# Side-chain swaps in a minibinder against the PTPN11 phosphatase domain

The surface covered by the binder consisted mostly of loops, rich in lysine and arginine, with helices along one edge. It belonged to the phosphatase domain of mouse tyrosine-protein phosphatase non-receptor type 11 (PTPN11, or SHP2). All structures and outcomes described here came from computational models of the complex, and none was measured.

Target sequence: FWEEFETLQQQECKLLYSRKEGQRQENKNKNRYKNILPFDHTRVVLHDGDPNEPVSDYINANIIMPEFETKCNNSKPKKSYIATQGCLQNTVNDFWRMVFQENSRVIVMTTKEVERGKSKCVKYWPDEYALKEYGVMRVRNVKESAAHDYTLRELKLSKVGQGNTERTVWQYHFRTWPDHGVPSDPGGVLDFLEEVHHKQESIVDAGPVVVHCSAGIGRTGTFIVIDILIDIIREKGVDCDIDVPKTIQMVRSQRSGMVQTEAQYRFIYMAVQHY

Starting binder, 94 residues: GKISLEEIEEKAKELRNSPGEIFIRESNGKVRVSVLPAGSGGDDEFILFELKLKSDDEANEIRFILFDRFMSTDPEDQKLTEEEKEALRKAIAN

Computed backbone of the complex, before any changes:
């Protein structure tokens, strides 16, 4: 595995795309990590910003679309994703602008708010039964349900001052990813992704599944790649050919550095084999 | 080529605001920190240092400690805790 992963790292350097919007001085404080910036061609562009603030369109997030489909075999749109960083205090309002604009109905959070004493994502949702305004967006937490590996939050999102804009947004918060490395068994992640898939399928015209961790490339990339591969198996059956490196390269062409570690790379294989 | 904890901290401060790319890669029980200077082709990447760890779990932990130290934009998250410093000292001494 380590030689295969090293080859992917070398190939990634050759696939560099423009990342100029995230490099702008006005946007530097919107990025959680240096050099973890969205490609310009796949970034989520926020359209409802102040016309007097030209950089109000920026969020550290990319749209991820599976591109393995052939035109002859796919009449149905595949599930798409938004890969993004964990919210900073100054980006929470923009996160909700993105969720509303893209009509996302499912959010997958893969980290705790704080891990090993370090902030990984600011709390961007209100307490259970509470309502909070995040700039031009209003979010109400209707109910939280706990499972072994995750918390499910039923949130109501609307635009302040506009009736009939309310929609339900389901936050699937995976809480049991270990502080060190990756889970020893993929079963919990697979069960979690199955629940996410079922919910996403149940909502007509839902936008991309939002997936985030801290930087939006490690655990985020791992969850997205596994979900893409599982969707292929669901559609084509257990005898289909699965190409993990090719899937990672396809995802990395849309957000730089997706799947950060050899351990995460090996975990993807384990999850696919277990499925 | 051995690096000290003080040298790691000094390099992290120096590189945090530089325009180049920092790569922190974990593979085969090793953690490698490298730099690609700004405005150069991909051929100018150079290794700043490399640590060999006893296990993949240690390598993964050290990788994330270094990632926060070199890459985080939040000053509080950049700071090494005493536990993190001790883990780095052990990794360096190895």
């Amino acid at each position: 595995f380590w030689e295969e992963f090293e080859t992917l790292q070398q190939q990634e350097c050759k696939l560099l795309y423009s990342r100029k919007e995230g490099q702008r001085q006005e946007n530097k404080n919107k990025n959680r990590y240096k050099n973890i910036l969205p490609f310009d061609h796949t970034r989520v562009v926020l359209h409802d910003g102040d016309p007097n603030e030209p950089v109000s369109d920026y969020i550290n997030a990319n749209i991820i679309m599976p591109e393995f489909e052939t035109k002859c075999n796919n009449s149905k749109p595949k599930k798409s994703y938004i890969a993004t960083q964990g919210c900073l205090q100054n980006t929470v309002n923009d996160f909700w602008r993105m969720v509303f604009q893209e009509n996302s109905r499912v959010i997958v959070m893969t980290t705790k708010e704080v891990e090993r004493g370090k902030s990984k994502c600011v709390k961007y949702w209100p307490d259970e039964y509470a309502l909070k305004e995040y700039g031009v967006m209003r979010v109400r937490n209707v109910k939280e349900s706990a499972a072994h590996d995750y918390t499910l939050r039923e949130l109501k999102l609307s635009k302040v001052g506009q009736g009939n804009t309310e929609r339900t947004v389901w936050q699937y918060h995976f809480r049991t990813w270990p502080d060190h490395g990756v889970p020893s068994d993929p079963g919990g992640v697979l069960d979690f992704l199955e629940e996410v898939h079922h919910k996403q399928e149940s909502i007509v015209d839902a936008g991309p599944v939002v997936v985030h961790c801290s930087a939006g490339i490690g655990r985020t990339g791992t969850f997205i790649v596994i979900d893409i591969l599982i969707d292929i198996i669901r559609e084509k059956g257990v005898d289909c050919d699965i190409d993990v490196p090719k899937t990672i390269q396809m995802v990395r062409s849309q957000r730089s550095g997706m799947v950060q570690t050899e351990a995460q790379y090996r975990f993807i294989y384990m999850a696919v084999q277990h499925y | 080529g051995k690096i000290s904890l003080e040298e790691i901290e000094e390099k992290a401060k120096e590189l945090r605001n530089s325009p180049g790319e920092i790569f922190i890669r974990e593979s085969n029980g090793k953690v490698r920190v490298s730099v690609l200077p700004a405005g150069s082709g991909g051929d100018d990447e150079f290794i700043l240092f490399e640590l060999k760890l006893k296990s993949d779990d240690e390598a993964n932990e050290i990788r994330f400690i270094l990632f926060d130290r070199f890459m985080s934009t939040d000053p509080e998250d950049q700071k090494l805790t005493e536990e993190e410093k001790e883990a780095l000292r052990k990794a360096i001494a190895n």

In the starting model, the binder's first strand ran past target N35 toward E262, while its second helix lay against target Y33, I36, H180, Q260 and T261. Each candidate was made from the best design so far, called the reference, and compared with it. Every swap was in the binder.

## E21N and F67M

With E21N and F67M, predicted binding declined. In the strand, binder E21 had formed a salt bridge with target R19 and rested against N35, whereas the neutral asparagine only grazed them. In the second helix, F67 had touched target Y33, I36 and A215, but methionine kept only Y33. Nearby backbone hydrogen bonds also rearranged, and neither swap could be blamed alone. The starting design remained the reference.

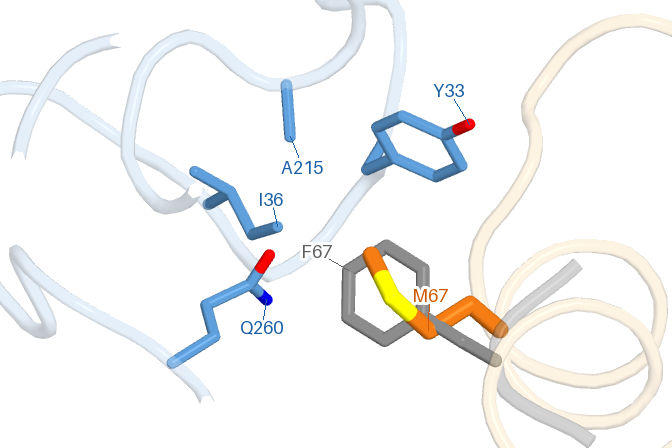
F67M beside target Y33, I36, A215 and Q260, with the old side chain gray, the new one orange and target residues blue. Dashes in these pictures mark polar contacts in a single prediction; the description keeps to bonds found in a majority of the models.

## G20A and R63L

Introducing G20A and R63L increased predicted affinity. Binder position 20, in a loop, kept its backbone hydrogen bond to target K34. In the second helix, R63 had lain against target Q260 and T261; leucine only brushed T261, and binder F64 gained contact with Q260. Removing a positive charge near a basic surface may have helped, though the contacts offered no clear explanation. Both swaps entered the reference.

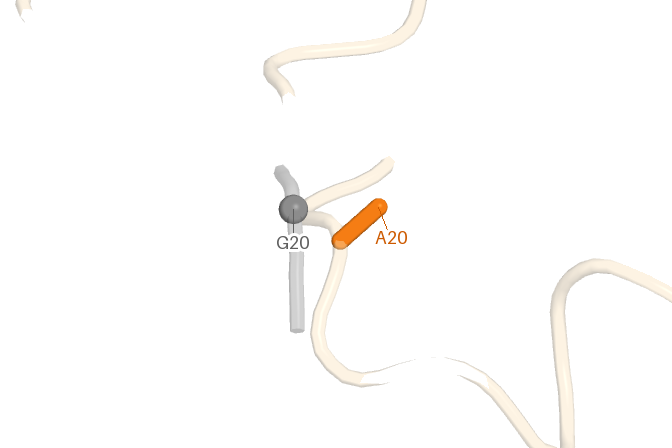
G20A, with no target residue near enough to be drawn.

## E21K

With E21K, the binder was expected to bind about equally well. The strand's salt bridge to target R19 gave way to two neighboring positive charges, and the contact with target N35 disappeared. Tolerance of a full charge reversal suggested that this bridge contributed little. The swap was not kept.

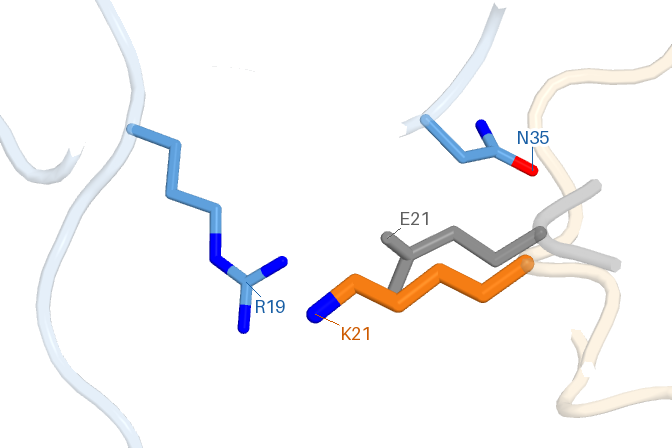
E21K beside target R19 and N35.

## A20G and I22V

The binder bearing A20G and I22V performed like the reference in the predictions. Glycine lost the loop's hydrogen bond to target K34. Valine, which like isoleucine is branched and suits a strand, preserved the backbone bond to target N35. The tolerated reversal at position 20 hinted that R63L had driven the earlier gain, although I22V clouded the comparison. Neither swap was retained.

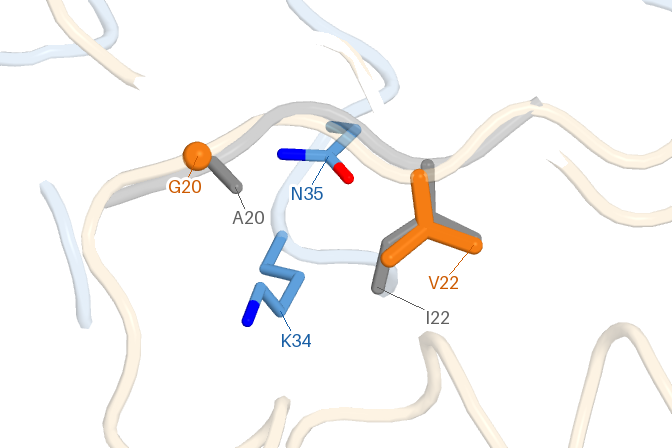
I22V and A20G beside target K34 and N35.

## F67L

For F67L, predicted binding showed no clear change. Leucine stayed against target Y33 but no longer reached I36 or A215, while binder E26 and S27 gained contacts with target T261 and F5. A smaller hydrophobic side chain thus appeared adequate at this helical position. F67 stayed in the reference.

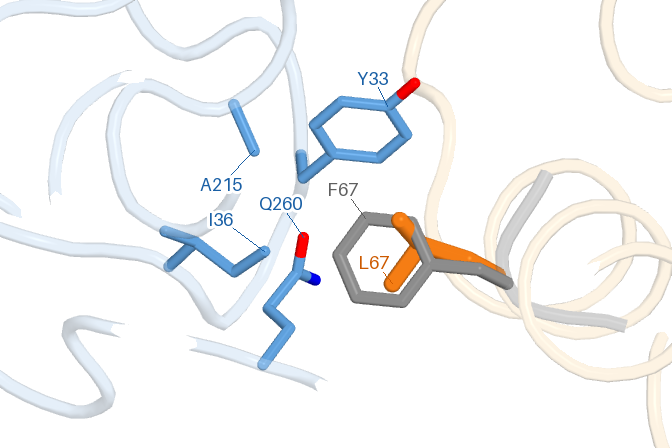
F67L beside target Y33, I36, A215 and Q260.

## S18E

Introducing S18E left predicted affinity essentially unchanged. The loop serine had made a backbone hydrogen bond to target K34, whereas glutamate made only glancing contact and formed no salt bridge. Binder A20 also released K34, and binder R16 bonded to it instead, suggesting interchangeable partners. The swap was set aside.

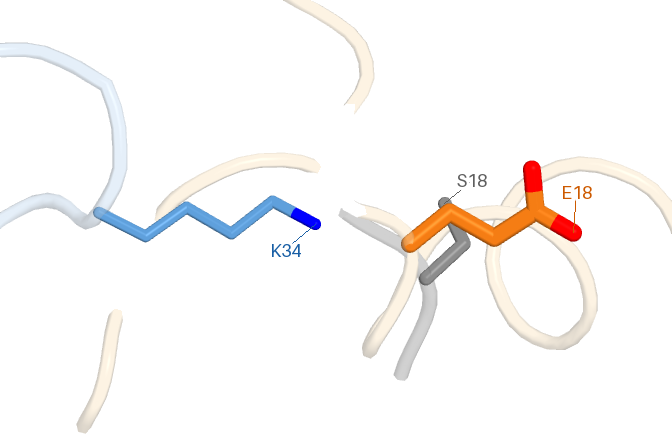
S18E beside target K34.

## E26R

With E26R, the binder was expected to bind far worse. In the strand, E26 had hydrogen-bonded to the backbone of target E262 despite their like charges. Arginine lost that bond and only skimmed target W2 and E6. The backbone bonds from binder N28 to target E262 and from binder A20 to target K34 also disappeared. A carboxylate can accept a hydrogen bond from a backbone amide, which arginine's side chain cannot, and this probably mattered more than net charge. E26 was retained.

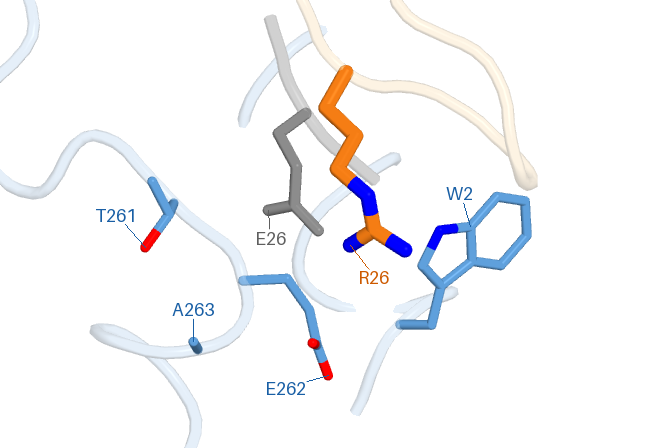
E26R beside target W2, T261, E262 and A263.

## I22E and F64Y

The binder bearing I22E and F64Y fell far below the reference in predicted binding. Binder I22 had bonded through its backbone to target N35, and F64 had rested on target Q260 and T261. The candidate could not be placed reliably on the target, so its contacts were unknown. Charging a hydrophobic strand position may have disturbed the fold, but this pair alone could not show that. Both swaps were discarded.

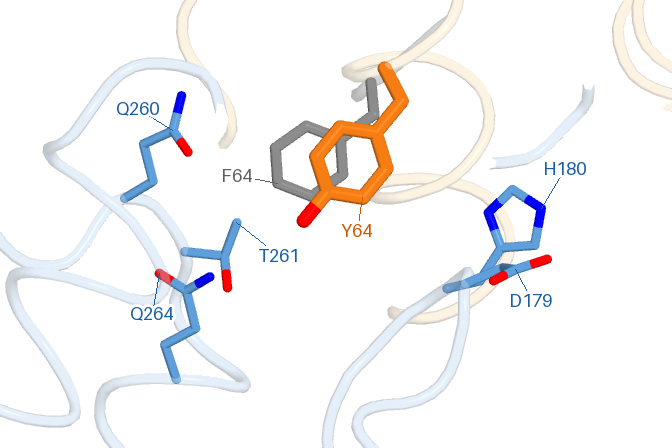
F64Y beside target D179, H180, Q260, T261 and Q264.

## A20L

For A20L, predicted binding held level. Leucine made only marginal contact with target N35. Binder positions 18 and 20 lost their backbone bonds to target K34, while binder R16 gained one. Extra hydrophobic bulk apparently found nothing to fill here, and the reference kept alanine.

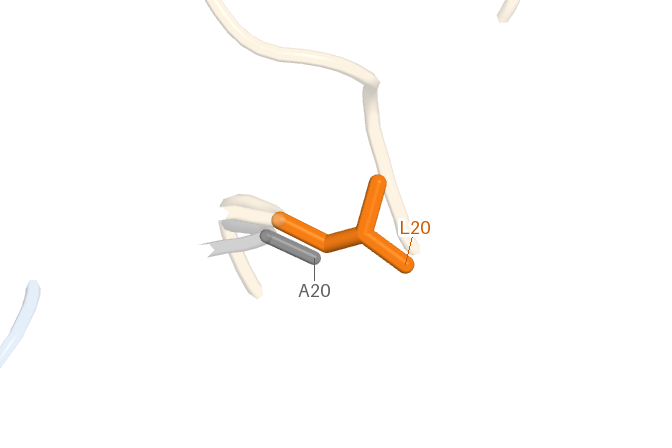
A20L, with no target residue within drawing range.

## E26D and E45W

Introducing E26D and E45W decreased predicted affinity. Aspartate preserved the bond to the target E262 backbone and touched T261. Binder loop residue E45 had scarcely reached target C13, and tryptophan found no lasting partner. Binder E21 and I22 lost their hold on target N35. The shorter acid may have pulled the strand out of place, but an effect of tryptophan could not be excluded. Neither swap was kept.

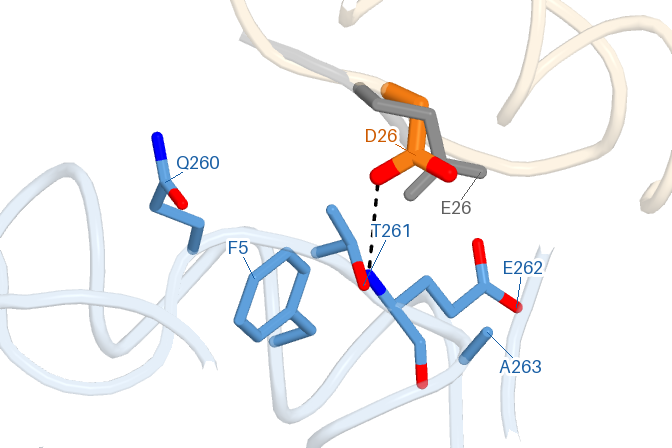
E26D beside target F5, Q260, T261, E262 and A263.

## F64Y and L80W

With F64Y and L80W, the binder was expected to bind about as well as before. Tyrosine left target Q260 and T261 to lean on R116 and hydrogen-bond to Q264, while binder E61 lost its bridge to target R116. Binder loop position 80 had no consistent target contact before or after. Tolerance of tyrosine here pointed to I22E as the likelier cause of the earlier pair's steep decline. The reference was unchanged.

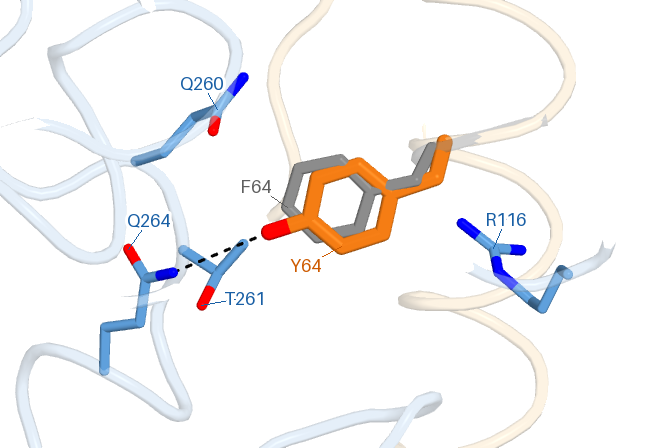
F64Y beside target R116, Q260, T261 and Q264.

## F64I and F67Y

The binder bearing F64I and F67Y underperformed the reference in the predictions. Isoleucine gave up target Q260 and T261 and merely grazed K120. Tyrosine kept target I36 but lost Y33 and A215, and binder M71 lost I36. A branched residue in the helix, or a hydroxyl in a largely hydrophobic patch, could have loosened the fit. Both swaps were dropped.

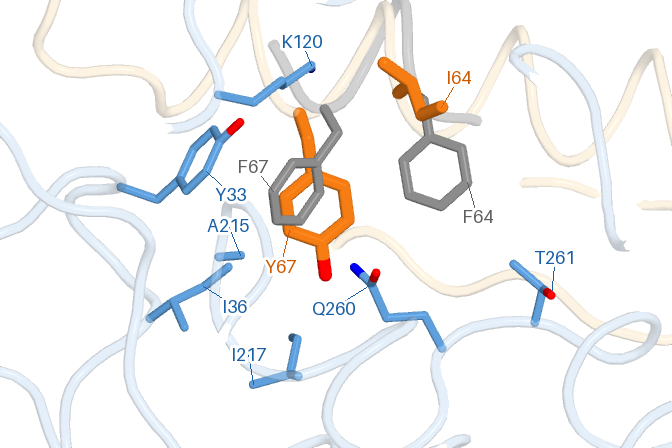
F67Y and F64I beside target Y33, I36, K120, A215, I217, Q260 and T261.

## E61L

For E61L, predicted binding rose. In the second helix, E61 had bridged to target R116 and lain against H180. Leucine kept the H180 contact, and binder E84, in the third helix, took up the bridge to R116. A nonpolar side chain plausibly suited the histidine ring and was less costly to bury than a charge. E61L joined the reference.

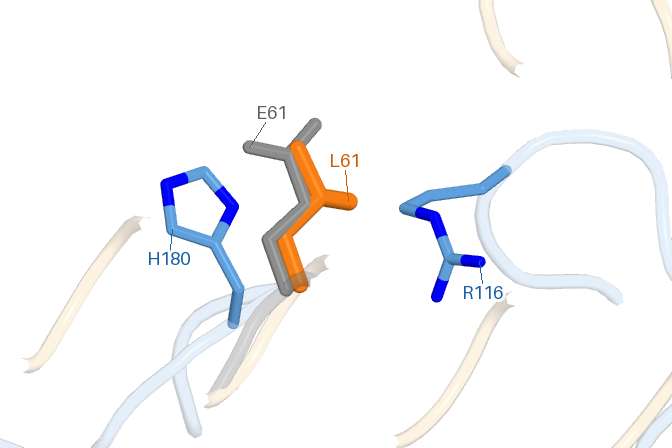
E61L beside target R116 and H180.

## N17L and I22P

Introducing N17L and I22P lowered predicted affinity. Binder loop residue N17 had brushed target K34, and leucine held no regular contact. Proline touched target N35 but lost the backbone hydrogen bond, consistent with its lack of an amide hydrogen. The binder shifted, separating its N60 and L61 from target G181 and H180. Proline was the more plausible cause, though it was not tested alone. Neither swap was carried forward.

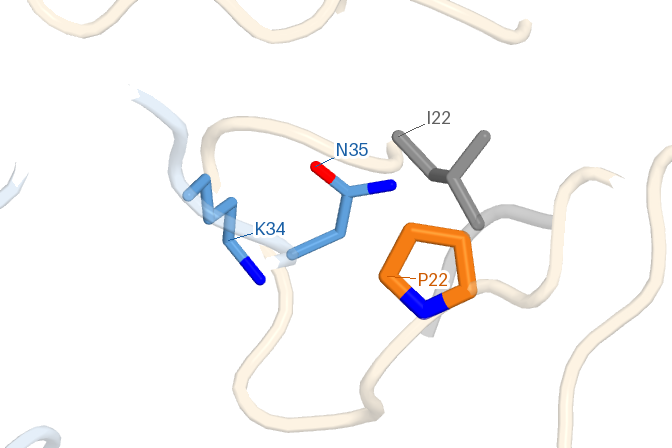
I22P beside target K34 and N35.

## L80M and E84I

With L80M and E84I, the binder was expected to bind much more weakly. Binder L80 had only just reached target K118, whereas E84 had formed salt bridges with target R116 and K118. No trustworthy placement emerged for this candidate. Isoleucine could not pair with those charges, perhaps a serious loss once E61 was gone, but L80M may also have contributed. Both swaps were rejected.

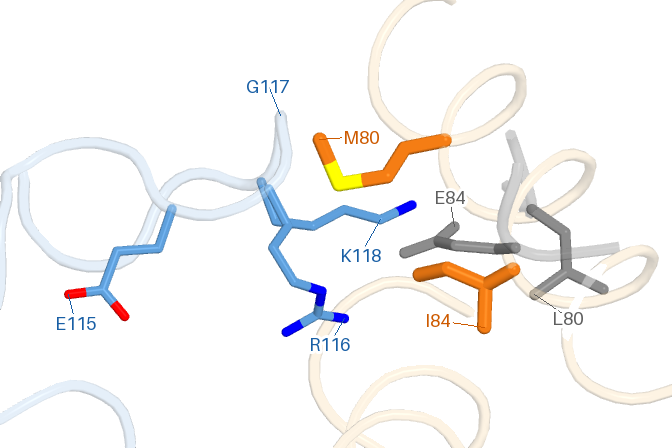
E84I and L80M, overlaid on the earlier design's pose, beside target E115, R116, G117 and K118.

## L63Y and F64S

The binder bearing L63Y and F64S outperformed the reference in the predictions. Where leucine had scarcely met target T261, tyrosine lay against Q260 and T261 and hydrogen-bonded to Q260. Serine surrendered phenylalanine's contacts with those residues and made a backbone hydrogen bond to target R116. Binder D57 also gained a bond to target H180. The aromatic ring had effectively moved one position along the helix, and the smaller neighbor may have made room for it. Both swaps entered the reference together.

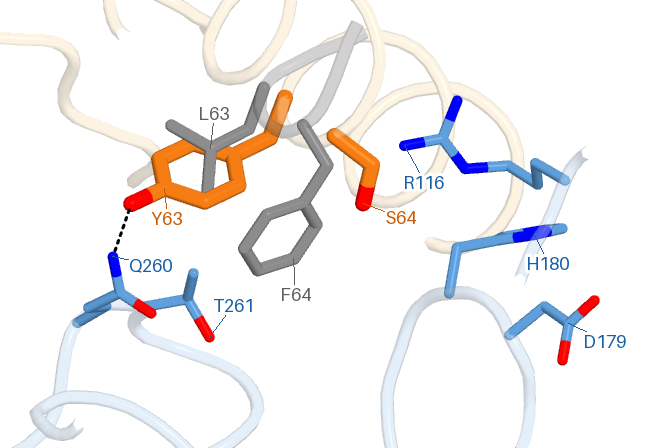
F64S and L63Y beside target R116, D179, H180, Q260 and T261.

## D56R and D77N

For D56R and D77N, predicted binding fell. Binder D56, in the second helix, had by then no persistent contact. Arginine reached target W2 and bridged to E262, but also approached the positive target R266. In the binder's loop, asparagine preserved aspartate's contacts with target K118 and S119 and added a backbone bond to K118. However, binder E21 and I22 detached from target R19 and N35, which may have outweighed the gains. Neither swap was adopted.

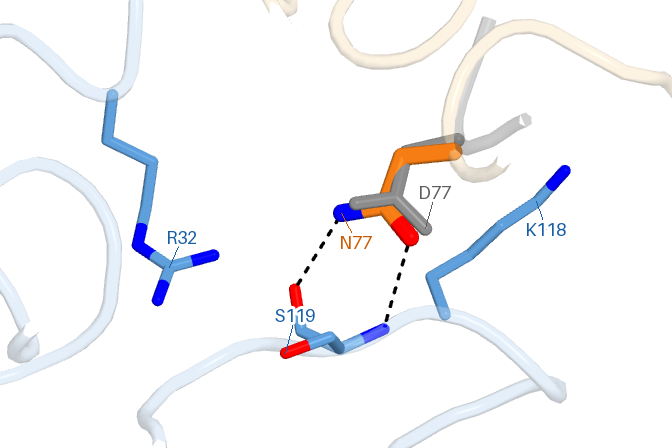
D77N beside target R32, K118 and S119.

## The resulting design

The best design carried G20A, E61L, R63Y and F64S relative to the start. Its predicted binding was far better, and its interface was modelled with confidence.

Final binder: GKISLEEIEEKAKELRNSPAEIFIRESNGKVRVSVLPAGSGGDDEFILFELKLKSDDEANLIYSILFDRFMSTDPEDQKLTEEEKEALRKAIAN

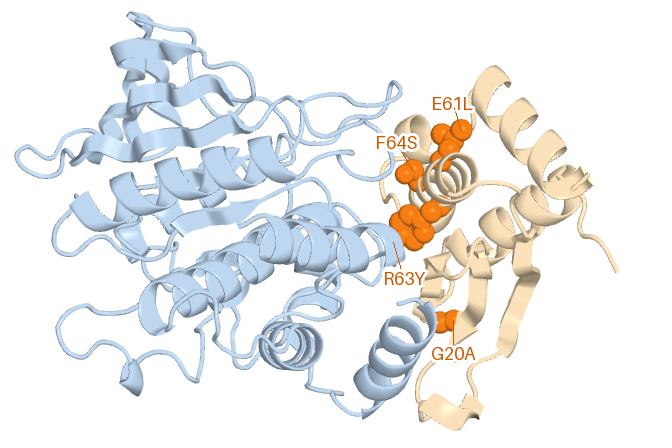
The final complex, with the target pale blue, the binder pale orange and side chains that differ from the start as orange spheres.

## What the predictions favored

Along the binder's second helix, the predictions favored leucine at 61 against target H180, and tyrosine at 63 against target Q260 and T261, paired with a small serine at 64. Target Y33 and I36 were covered by hydrophobic side chains at binder 67 and 71, with phenylalanine or leucine serving at 67. Acids at binder 68 and 84 met the basic target loop containing R116, K118 and K120.

In the strand, the models favored glutamate at binder 26 for the target E262 backbone, and isoleucine or valine at 22, with its backbone free to bond to target N35. Binder positions 18, 20 and 21 were permissive.

The clearest swap to avoid was arginine at 26. Glutamate or proline at 22, loss of the acid at 84, and methionine or tyrosine at 67 were also disfavored, although each was seen only alongside another swap.